# Antibody variants against an HTH luxR-type domain-containing protein from Actinomycetota

Target (residues unprefixed): MTATEGRVAELAASGMINRDIAAALFVSPKTVEVHLSRIYRKLGIRSRAELYQAMQSRKSELDMSRQTPDVSGRRRL

Starting Fv (heavy chain H: and light chain L:, each numbered sequentially): VH: EVQLQQSGPELVKPGASVKMSCKASGYDFTLYAINWVKQSHGKSLEWIGRIYPNFGLVFYNQKFKGKATLTVDKSSRTAHMELRSLTSADSALYFCVRGARNSGYYFVYWGQGTTVTVSS VL: DILLTQSPAILSVSPGERVSFSCRASQSISYELHWYQQRTNGSPRLVIKYTSYLESGIPSRFSGSGSGTDFTLSINSVESEDIADYYCQQSKSDPATFGGGTKLEIK

All structures and binding outcomes here are computed predictions, not measurements.

## Variant 1

Would H:Tyr52→Ile + H:Tyr105→Thr likely compromise the binder's hold on the target?

Result: Yes, severely, by prediction, so the starting design remains the incumbent. In CDR-H2, H:Tyr52 packs against target Gly15, Met16 and Asp20 and hydrogen-bonds to Asp20 and the Ile17 backbone. In CDR-H3, H:Tyr105 lies against Ile17 and Arg19 and bonds to the Asn18 backbone. The variant has no reliable pose, and neither swap can be blamed alone.

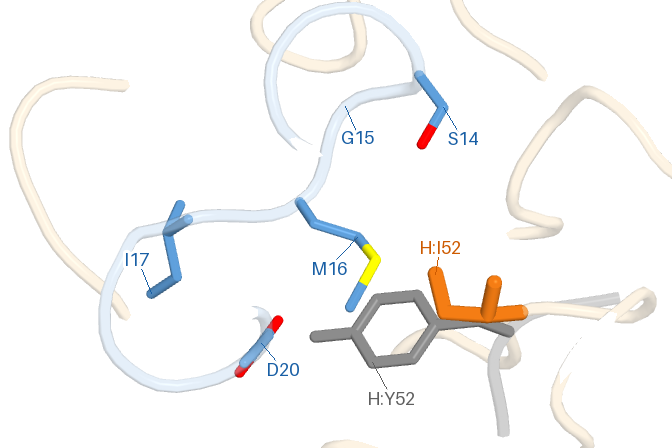
H:Tyr52→Ile near target Ser14 through Ile17 and Asp20, with the old side chain gray, the new one orange and target residues blue. The close-ups each come from a single predicted structure, whose polar contacts are dashed; the text counts only contacts that most of the models share.

## Variant 2

Is the H:Tyr52→His variant a stronger binder than the incumbent?

Result: No, it is predicted to be far weaker and cannot be placed with confidence. Histidine is aromatic and can hydrogen-bond, but it is probably too short to reach tyrosine's partners, target Ile17 and Asp20.

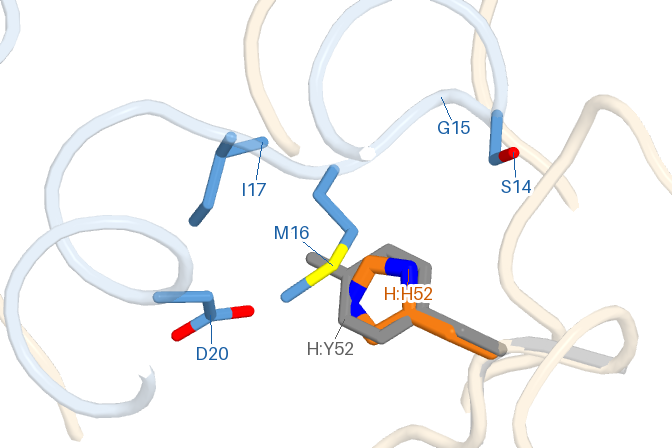
H:Tyr52→His, laid onto the earlier pose, near target Gly15, Met16, Ile17 and Asp20.

## Variant 3

Does H:Asn102→Asp make this antibody a weaker binder of the target?

Result: No, a stronger one in the model, and it becomes the incumbent. The CDR-H3 asparagine rests on target Ala49 and hydrogen-bonds to Ser72, whereas aspartate only brushes Ile17 and Arg48. Elsewhere, H:Phe55 trades Glu10 for Met16. A negative charge may suit the surroundings of Arg48, but no salt bridge appears, and the contacts do not clearly explain the gain.

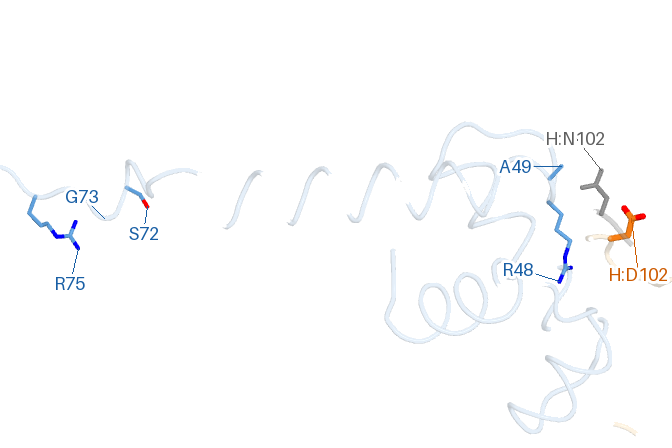
H:Asn102→Asp near target Arg48, Ala49 and Ser72.

## Variant 4

Will H:Leu31→Val let the binder engage the target more strongly?

Result: No, about as strongly, by prediction, so leucine stays. Both residues pack against target Tyr52 from CDR-H1, suggesting that a smaller hydrophobic side chain serves equally well.

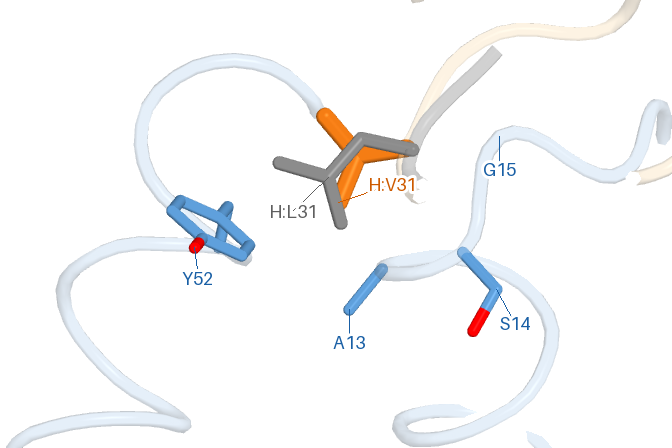
H:Leu31→Val near target Ser14, Gly15 and Tyr52.

## Variant 5

Would H:Phe55→Ile + H:Ser103→Leu likely loosen the binder's hold?

Result: Yes, a looser hold is predicted, and the pair is dropped. In CDR-H2, H:Phe55 covers target Leu11, Ser14 and Met16, while isoleucine misses Ser14. In CDR-H3, H:Ser103 makes a backbone-to-backbone hydrogen bond with Asn18, while leucine merely grazes Asn18 and Arg48. H:Phe59 gains contact with Met16, but H:Arg50 leaves Ile17. Either the reduced packing or the missing bond could be responsible.

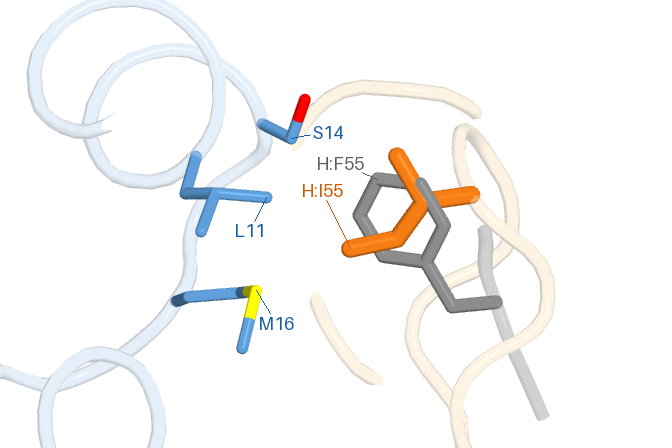
H:Phe55→Ile near target Leu11, Ser14 and Met16.

## Variant 6

Is the H:Tyr52→Phe + H:Ser103→His variant a stronger binder than the incumbent?

Result: No, it is computed to be much weaker, with no dependable pose. Phenylalanine keeps the ring but lacks the hydroxyl needed for side-chain hydrogen bonds to target Ile17 and Asp20. That is a plausible cause, though bulky histidine could also disturb the backbone bond between H:Ser103 and Asn18.

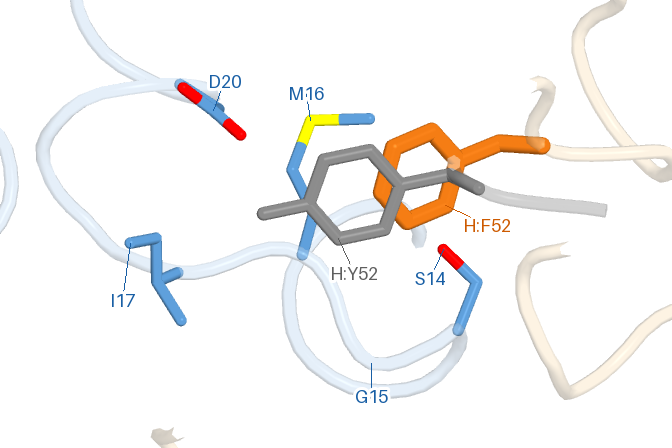
H:Tyr52→Phe near target Gly15, Met16, Ile17 and Asp20.

## Variant 7

Does H:Tyr52→Arg make this antibody a weaker binder?

Result: Yes, far weaker by prediction, and again the pose is uncertain. Arginine could in principle pair with target Asp20, but a flexible, charged chain probably cannot replace a rigid ring that both packs against the Gly15–Ile17 loop and positions a hydroxyl.

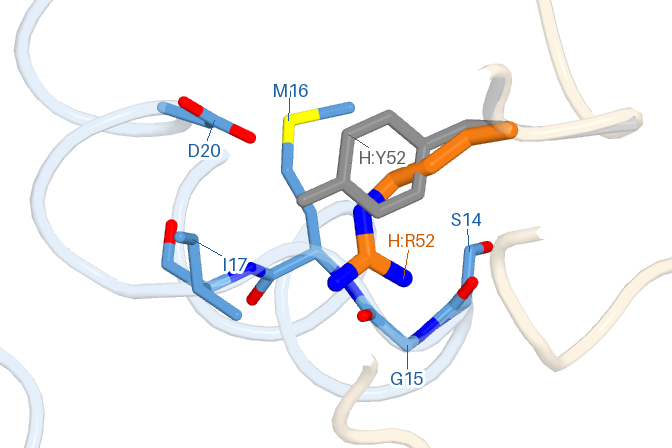
H:Tyr52→Arg, laid onto the earlier pose, near target Gly15, Met16, Ile17 and Asp20.

## Variant 8

Will H:Tyr105→Arg let the binder engage the target more strongly?

Result: No, much less strongly in the model, so tyrosine stays. Tyrosine packs against both target Ile17 and Arg19. Arginine keeps the Ile17 contact but brings its positive charge close to Arg19, making repulsion the likely cause.

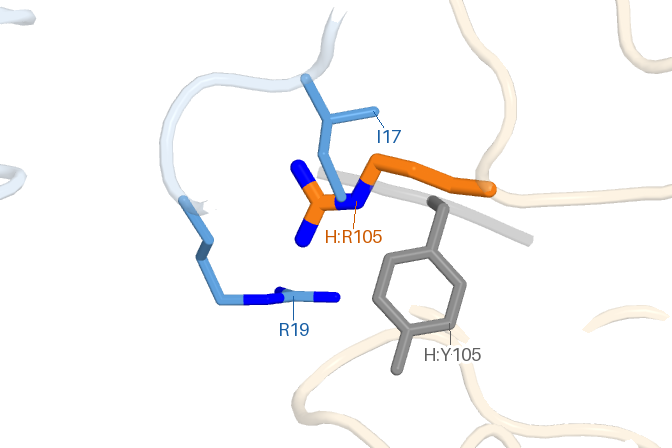
H:Tyr105→Arg near target Ile17 and Arg19.

## Variant 9

Would L:Ala96→Glu likely compromise the binder's hold?

Result: Unlikely; the hold is predicted to tighten, and this variant becomes the incumbent. The CDR-L3 alanine has no consistent target contact, whereas glutamate forms a salt bridge with Arg19, which already pairs with L:Asp94. The pose shifts, and H:Arg101 gains a hydrogen bond to the Ala49 backbone. The added charge pairing probably drives the improvement.

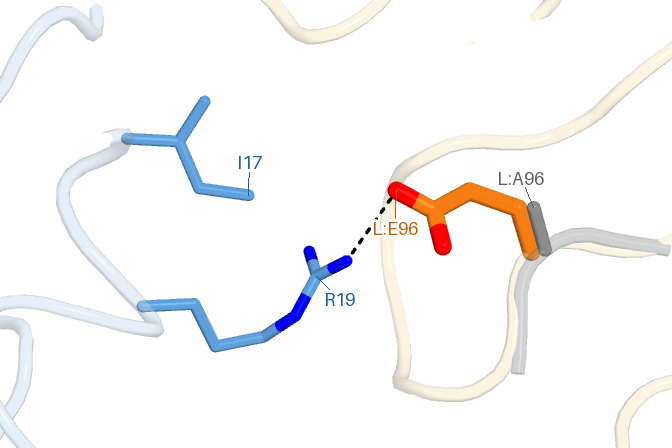
L:Ala96→Glu near target Ile17 and Arg19, with the old binder laid onto the new pose.

## Variant 10

Is the H:Asp28→Ile + H:Tyr32→His variant a stronger binder than the incumbent?

Result: Yes, it is predicted to be stronger, and both CDR-H1 swaps carry forward. H:Asp28 has no steady contact, while isoleucine lightly touches target Tyr52. H:Tyr32 grazes Ser14, and histidine grazes Ser14 and Gly15. The pose moves, and H:Arg101 loses its bond to the Ala49 backbone. These faint contacts do not explain the gain, and neither swap can be credited alone.

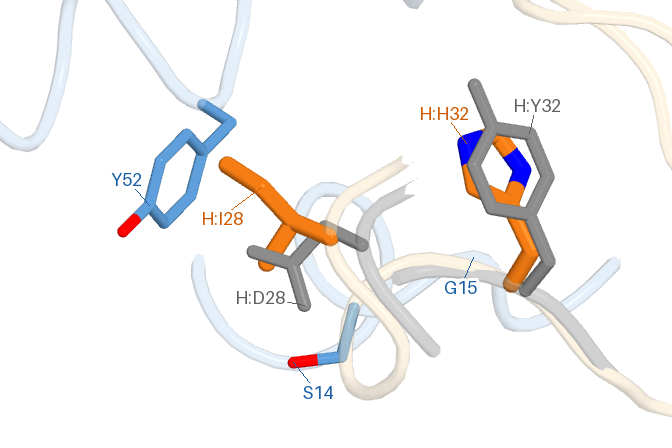
H:Asp28→Ile + H:Tyr32→His near target Ser14, Gly15 and Tyr52.

## Variant 11

Does H:Leu31→Val + H:Tyr105→Glu make this antibody a weaker binder?

Result: No, predicted binding is essentially unchanged, and the incumbent stands. Valine keeps leucine's packing on target Tyr52 but loses a backbone bond with Gly15. Glutamate keeps tyrosine's packing on Ile17 but loses the bond to the Asn18 backbone.

New contacts may compensate: H:Ile28 settles against target Tyr52, the H:Asp102 backbone bonds to Arg48, and H:Arg101 exchanges packing on Ala49 for a bond to the Ala13 backbone. Near Arg19, an acid at H:105 seems better tolerated than a base.

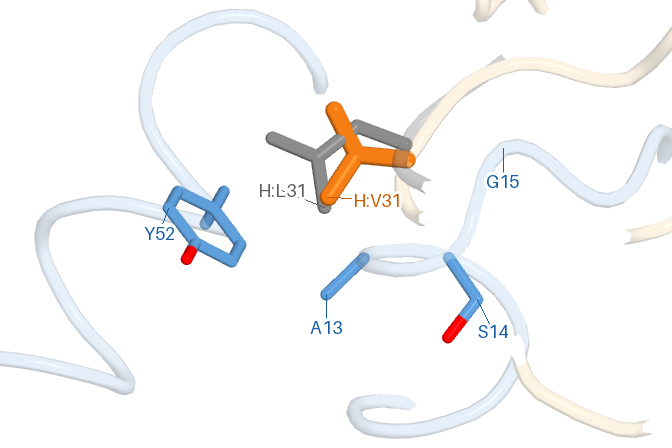
H:Leu31→Val near target Ala13, Gly15 and Tyr52.

## Variant 12

Will H:Arg101→Gly let the binder engage the target more strongly?

Result: No, far less strongly by prediction, so arginine stays. It packs against target Ala49, whereas glycine scarcely reaches Arg48. The L:Lys92 backbone also loses its hydrogen bond to Arg19. Since variant 11 gives up the Ala49 packing without harm, the cause may be broader, such as a more flexible CDR-H3 that unsettles the interface.

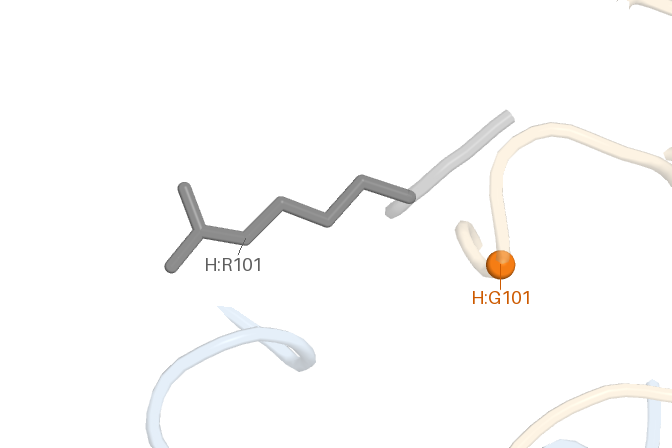
H:Arg101→Gly, with the old binder laid onto the new pose and no target residue close enough to draw.

## Variant 13

Would H:Leu31→Val alone likely compromise the current incumbent's hold?

Result: Unlikely; the modeled hold stays about the same, and leucine is retained. Valine preserves both the packing on target Tyr52 and the backbone bond with Gly15. H:Ile28 gains packing on target Tyr52, and H:Phe59 on Met16, without evident benefit. This also suggests that the glutamate in variant 11 is roughly neutral.

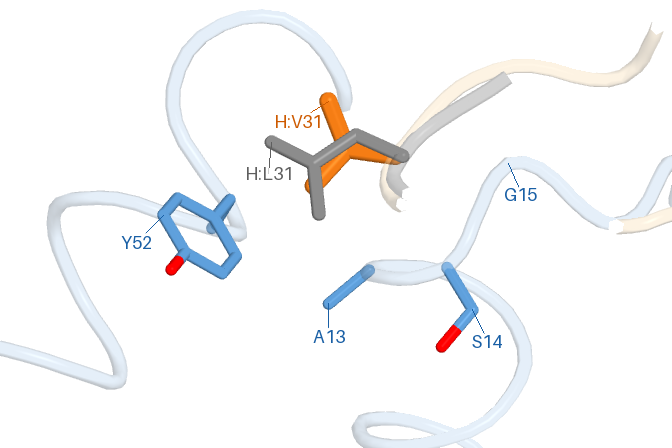
H:Leu31→Val near target Ser14, Gly15 and Tyr52.

## Variant 14

Is the H:Leu31→Asp + H:Asn54→Ala variant a stronger binder than the incumbent?

Result: No, it is computed to be weaker and is set aside. H:Asp31 keeps the backbone bond with target Gly15 but exchanges packing on target Tyr52 for a salt bridge with Lys59. In CDR-H2, H:Asn54 packs against and hydrogen-bonds to Ser14, which alanine hardly contacts. As the pose shifts, H:Phe59 meets Ala23 and H:Arg101 leaves Ala49. The salt bridge apparently cannot offset the losses, though each swap's share is unknown.

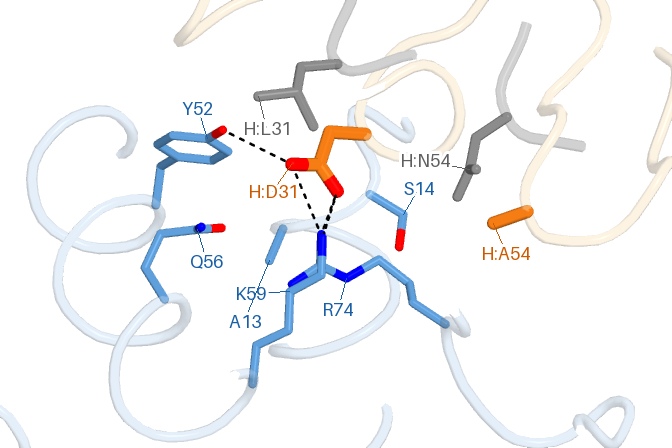
H:Leu31→Asp + H:Asn54→Ala near target Ser14, Tyr52 and Lys59.

## Variant 15

Does L:Lys92→Arg make this antibody a weaker binder?

Result: No, predicted binding is about the same, and lysine stays. Both residues hydrogen-bond to target Arg19 through their CDR-L3 backbone, which probably explains why exchanging one basic side chain for another matters little.

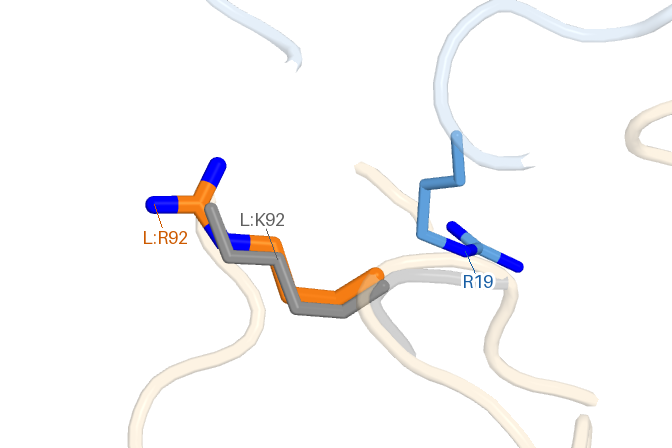
L:Lys92→Arg near target Arg19.

## The best design

Variant 10 is the overall best, carrying H:Asp28→Ile + H:Tyr32→His + H:Asn102→Asp + L:Ala96→Glu. It is predicted to bind far better than the starting design, and its modeled interface has moderate confidence.

Final Fv: VH: EVQLQQSGPELVKPGASVKMSCKASGYIFTLHAINWVKQSHGKSLEWIGRIYPNFGLVFYNQKFKGKATLTVDKSSRTAHMELRSLTSADSALYFCVRGARDSGYYFVYWGQGTTVTVSS VL: DILLTQSPAILSVSPGERVSFSCRASQSISYELHWYQQRTNGSPRLVIKYTSYLESGIPSRFSGSGSGTDFTLSINSVESEDIADYYCQQSKSDPETFGGGTKLEIK

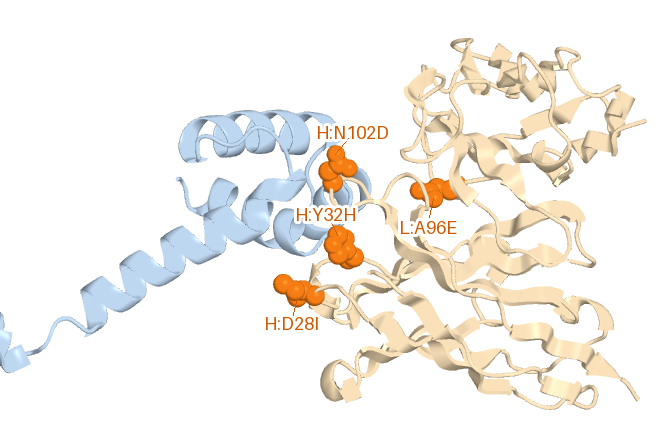
The whole final complex, with the target pale blue, the binder pale orange and side chains that differ from the start as orange spheres.

## What this target wants from a binder

The predictions favor tyrosine at H:52, packed against the target's Gly15–Ile17 loop and hydrogen-bonded to Ile17 and Asp20. Every variant replacing it loses a reliable pose. Around it, H:Arg50 pairs with Asp20, H:Asn54 bonds to Ser14, H:Phe55 covers Leu11 and Met16, and H:Leu57 adds packing on Met16. The case for keeping H:Asn54, H:Phe55 and H:Ser103 rests on paired swaps only.

At target Arg19, the predictions favor acidic partners, L:Asp94 and L:Glu96, backed by backbone bonds from L:Ser91 and L:Lys92. The neighboring H:105 needs to avoid positive charge, and it accepts tyrosine or apparently glutamate against Ile17.

Near target Arg48 and Ala49, the predictions favor aspartate over asparagine at H:102 and strongly disfavor replacing H:Arg101 with glycine. Against target Tyr52, either leucine or valine serves at H:31, while H:Ile28 and H:His32 are favored as a pair for reasons the contacts leave unclear.